# Minibinder variants against a dinitrogenase iron-molybdenum cofactor biosynthesis domain

This site posed a problem of mixed chemistry. Its helices placed leucine, valine and alanine among polar and charged side chains, so a binder had to cover nonpolar surface while leaving polar groups a partner or access to water. The target was a bacterial dinitrogenase iron-molybdenum cofactor biosynthesis domain-containing protein, possibly a single domain of it.

Target sequence: MKVAVSSQGKTLESHVDTRFGRAQFFIIVDTETMDYKVVDNLAVAQSSGAGTRAAQTLLDEGIEALISSNVGPNAMEVFKAAEIPVYKAVDKDVKTNIELLKKGELEKITEATNHGHHHHW

Starting minibinder, 74 residues: SFEGMEVKRYTYPRRGRAPEIALIFSKESGNLLAIVRTKYPKNEKSAEKRLERILEELEGEIKPDSNELKIIIR

All structures were predicted, and all outcomes were computed from their interfaces rather than measured. Each trial mutated the incumbent, the best design up to that point, and was compared with it. Residues belong to the binder unless labelled as the target's.

## Trial 1: E6K, F25G, G30S

E6K, F25G and G30S gave a far poorer predicted binder, which could not be placed reliably on the target. In the incumbent, E6 on strand 1 formed a salt bridge with target R53, F25 on strand 2 covered target T52, R53 and Q56, and loop residue G30 made only glancing contact. Charge repulsion and loss of the ring may both have contributed.

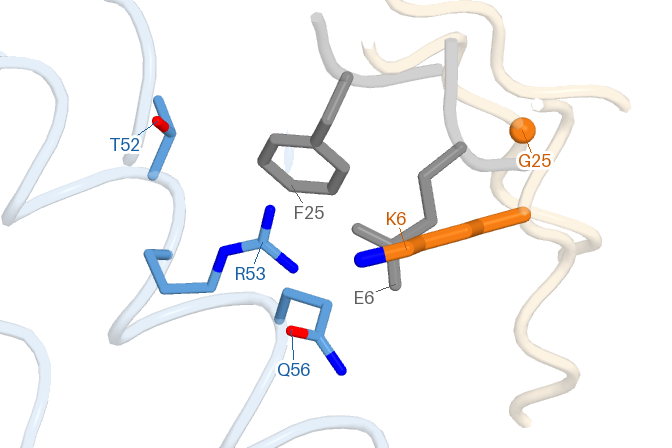
F25G and E6K laid onto the incumbent's pose, with old side chains gray, new ones orange, and target T52, R53 and Q56 blue. Throughout, dashed lines are the polar contacts of just the one model drawn; only those that persist from model to model count as bonds in the text.

## Trial 2: K8L, I21E, R37N

With K8L, I21E and R37N, the design was far inferior by the score, and its placement was uncertain. K8 had rested against target Q56, I21 had covered target A81 and A82, and R37 had paired with target E83. A carboxylate probably suited the alanines poorly, and asparagine could not replace the salt bridge.

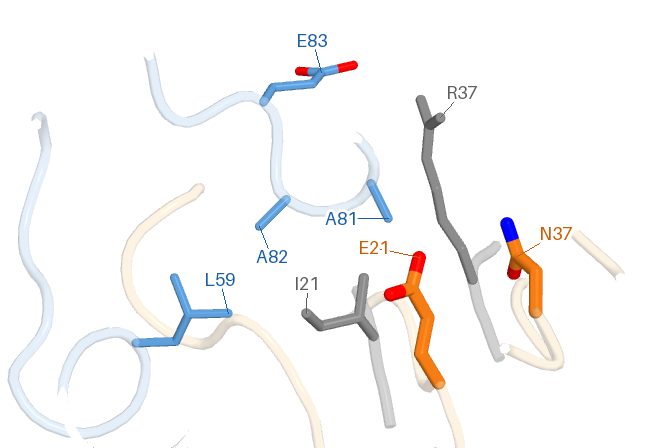
I21E and R37N beside target L59, A81, A82 and E83.

## Trial 3: E6Y, R17K, L32F

E6Y, R17K and L32F made the modelled interface deteriorate sharply. Loop residue F32 reached beyond target T52 to target N74 and V78, but Y6 offered target R53 only a hydrogen bond in place of a salt bridge, and K17 made no steady contact. Y10 also lost hydrogen bonds to target Q56 and D60, suggesting that the added bulk disturbed the fit.

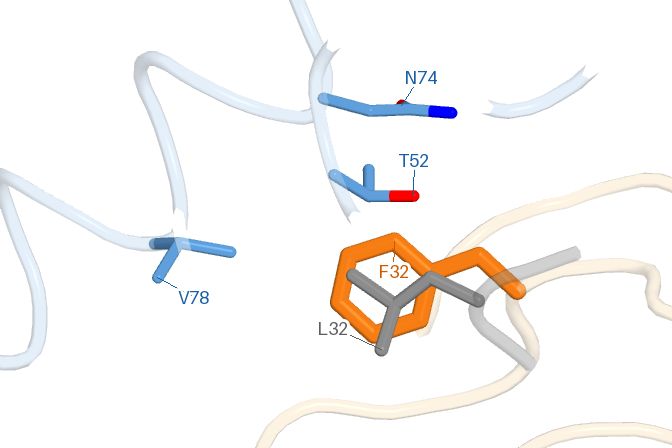
L32F beside target T52, N74 and V78.

## Trial 4: Y10G, L32Q

The Y10G and L32Q variant was a much poorer predicted binder, with no dependable bound model. Glycine removed the strand 1 ring that had lain on target L59 and D60, and may have loosened the strand. Glutamine put a polar amide where leucine had met target T52.

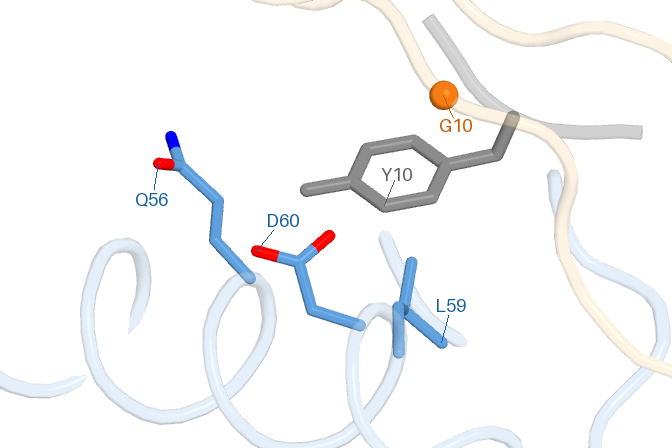
Y10G beside target Q56, L59 and D60.

## Trial 5: Y10L, R17N

Y10L and R17N left the score about level, so the incumbent stayed. L10 touched target Q56 and L59 without tyrosine's hydrogen bonds, and N17 had no lasting partner. The binder shifted, gaining hydrogen bonds from the T11 backbone to target D60 and from R37 to the backbone of target A81, which may have compensated.

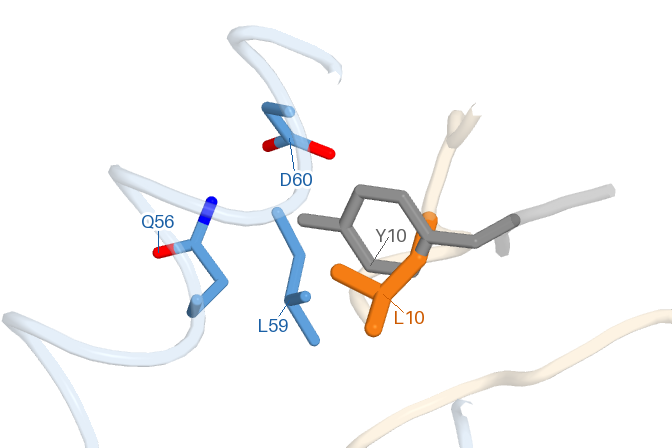
Y10L beside target Q56, L59 and D60.

## Trial 6: P19L, F25E, L32R

Combining P19L, F25E and L32R was far inferior by the score and left the binder's position unresolved. P19 had touched target E83, while F25 and L32 had both covered target T52. Putting charges into that nonpolar cover probably made it costly to bury.

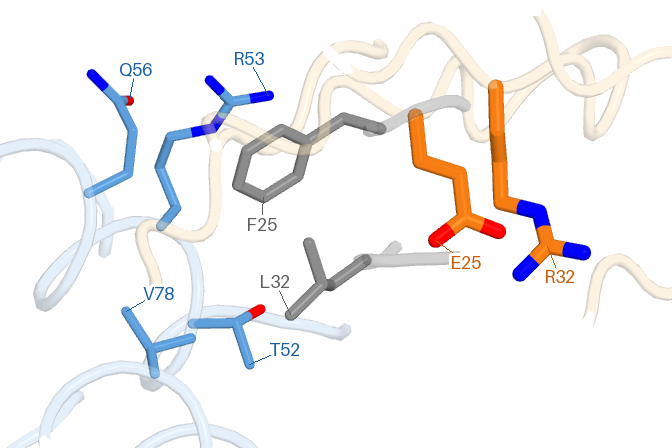
F25E and L32R laid onto the incumbent's pose, near target T52, R53, Q56 and V78.

## Trial 7: Y10A, Y12I, R37E

With Y10A, Y12I and R37E, the modelled interface improved, and this variant became the incumbent. Both tyrosines' hydrogen bonds disappeared: A10 kept only target L59, and I12 lay against target A82 and E83. E37 still touched target A81 but lost arginine's salt bridge. The binder shifted, bringing P13 onto target I84, and in this arrangement R15 paired with target E83. Repositioning may have offset the losses, though the contacts did not clearly explain the gain.

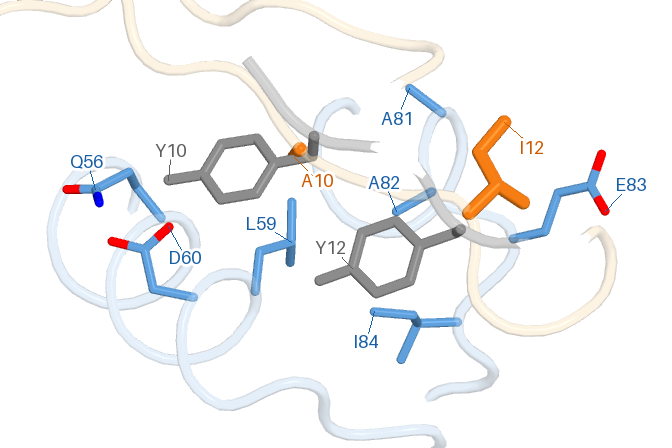
Y12I and Y10A near target Q56, L59, D60, A82, E83 and I84.

## Trial 8: I12Y, F25Y, E37R

I12Y, F25Y and E37R produced a far poorer predicted binder. Y25 added hydrogen bonds to target Q56 and the backbone of target T52, and R37 replaced R15 as the partner of target E83. Y12, however, only grazed the residues that isoleucine had covered. Looser packing or the cost of burying a hydroxyl may have outweighed the new bonds.

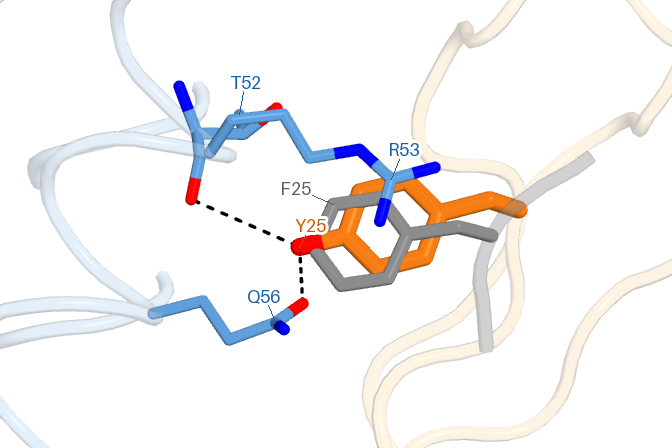
F25Y beside target T52, R53 and Q56.

## Trial 9: R15H, F25Q, E37L

After R15H, F25Q and E37L, the modelled interface deteriorated greatly. Q25 hydrogen-bonded to target Q56 but lacked the ring's broad contact, H15 reduced the salt bridge with target E83 to a hydrogen bond, and L37 scarcely reached target A81. N31 and L69 also let go of target S48 and N74, respectively, suggesting a wider loosening.

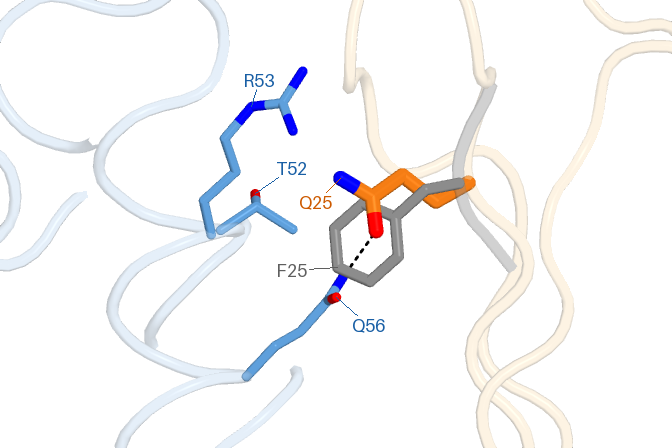
F25Q beside target T52, R53 and Q56.

## Trial 10: R15H, N31Y, E37N

The design carrying R15H, N31Y and E37N was much inferior by the score and had no trustworthy placement. Besides changing the residue against target A81, it replaced two polar loop contacts, R15 with target E83 and N31 with target S48. Histidine, being mostly neutral, and bulky tyrosine may have been poor substitutes.

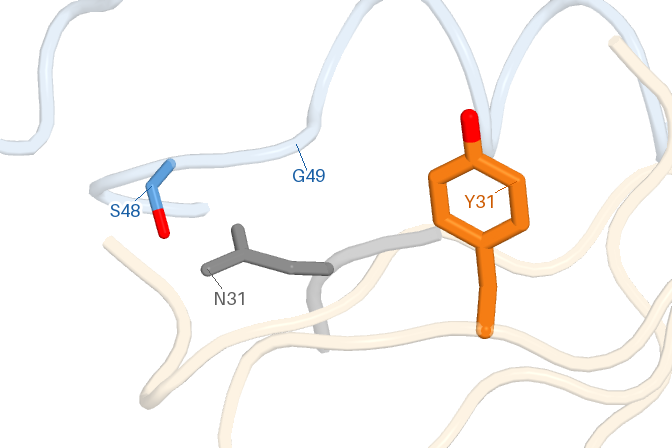
N31Y laid onto the incumbent's pose, near target S48 and G49.

## Trial 11: A10V, F25D

A10V with F25D yielded a far poorer predicted binder, whose orientation remained uncertain. Valine was a modest enlargement beside target L59. Aspartate seemed the likelier cause, since a short, charged side chain could hardly reproduce the ring's cover of target T52, R53 and Q56.

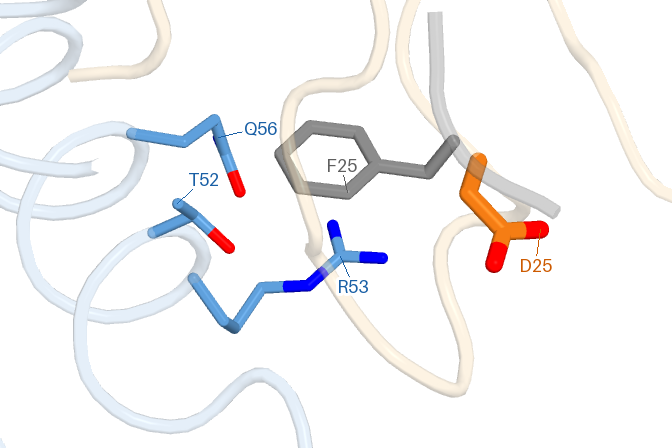
F25D laid onto the incumbent's pose, near target T52, R53 and Q56.

## Trial 12: E37R, I71M

E37R and I71M together were superior by the score, and both were carried forward. On strand 3, R37 hydrogen-bonded to the backbone of target A81 and took over the salt bridge with target E83 from R15. On strand 4, M71 touched target E77 more lightly than isoleucine had. Better charge matching was a plausible reason, although neither mutation was tested alone.

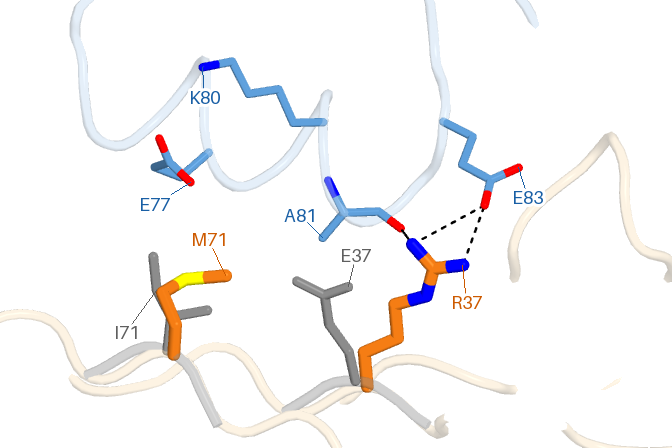
E37R and I71M beside target E77, K80, A81 and E83.

## Trial 13: I12Y, P41Q, M71I

I12Y, P41Q and M71I made a poorer predicted binder. Y12 left target A82 and E83 for target I84, which P13 no longer touched, so the ring may have displaced a useful contact. I71 settled against target E77, and loop position 41 had no steady partner before or after.

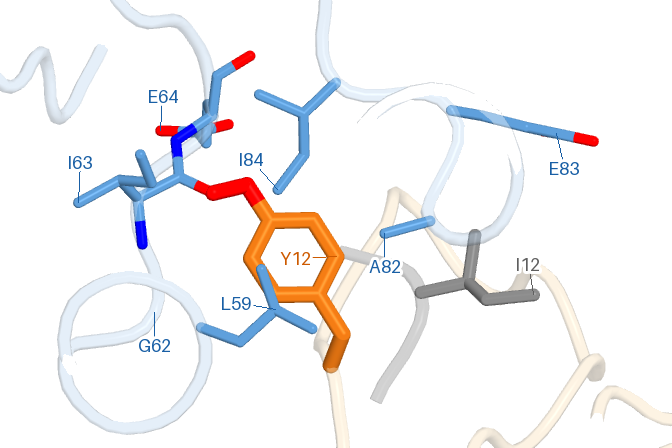
I12Y near target L59, G62, A82, E83 and I84.

## Trial 14: A10Y, I12Y, P19F

A10Y, I12Y and P19F improved the modelled interface, giving a new incumbent. Y10 regained its hydrogen bonds to target Q56 and D60, and Y12 stayed on target A82. Where proline had made no steady contact, F19 covered target A82 and E83. Y40 also engaged target E83, while P13 left target I84. Added aromatic cover and hydrogen bonding may have acted together.

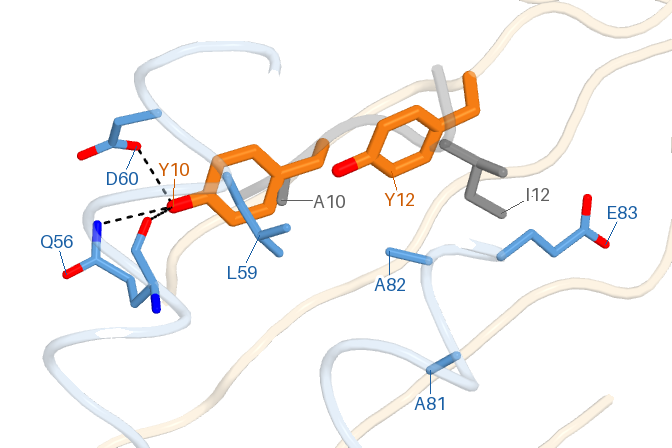
A10Y and I12Y near target Q56, L59, D60, A81, A82 and E83.

## Trial 15: Y40K, E56K, L69I

Y40K, E56K and L69I left the design far inferior by the score. Loop residue K40 lost tyrosine's hydrogen bond and packing with target E83, forming no salt bridge despite its charge, and R37 lost its packing against target A81. I69 still met target N74. Helix position 56 had no steady target contact, so any effect there was probably indirect.

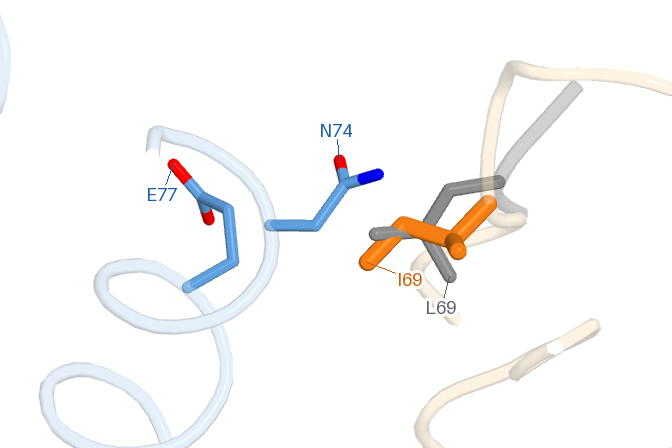
L69I beside target N74 and E77.

## Trial 16: F19Y, R37V

With F19Y and R37V, the modelled interface deteriorated severely. Y19 hydrogen-bonded to target E83 but left target A82, while V37 touched target A81 without arginine's polar bonds. Y40 also lost its hold on target E83. Renewed contact between Y12 and target L59 apparently did not compensate.

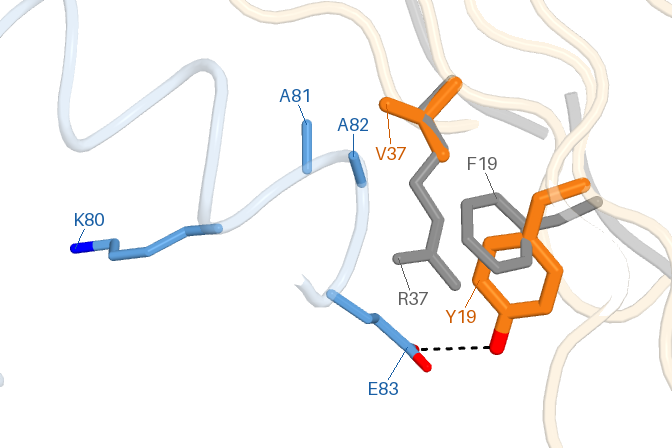
F19Y and R37V beside target K80, A81, A82 and E83.

## The resulting design: P19F, I71M

The best design overall came from trial 14: SFEGMEVKRYTYPRRGRAFEIALIFSKESGNLLAIVRTKYPKNEKSAEKRLERILEELEGEIKPDSNELKMIIR

It was a far better predicted binder than the start, with a confidently modelled interface. Positions 10, 12 and 37 had returned to their starting residues, leaving P19F and I71M as the only net changes.

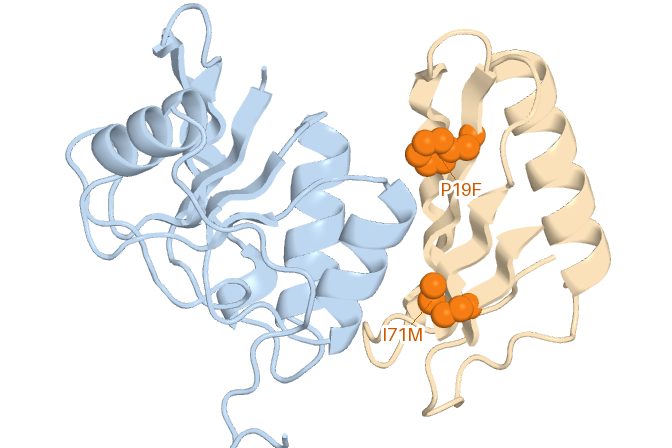
The whole final complex, with the target pale blue, the binder pale orange, and the side chains changed by P19F and I71M as orange spheres.

## What the predictions favored

The predictions favored a nonpolar sheet face against the target's helices: F25 over target T52, R53 and Q56, L23 and I35 at target V78, and I21 and F19 around target A82. L32 and M71 extended this cover to target T52 and E77, respectively.

Around that face, the best design matched the target's polar groups. E6 paired with target R53, N31 with target S48, and Y10 with target Q56 and D60, while R14, R37 and Y40 gathered around target E83. Positions 10, 12 and 37 depended on context, accepting quite different residues when the binder shifted.

Because mutations always came in groups, the warnings are inferences. Every variant that replaced F25 or L32 fared far worse, even with a similar side chain. The predictions also argued against putting charges in the nonpolar face, trading packing for an extra hydrogen bond, and removing partners of target E83 without replacing them.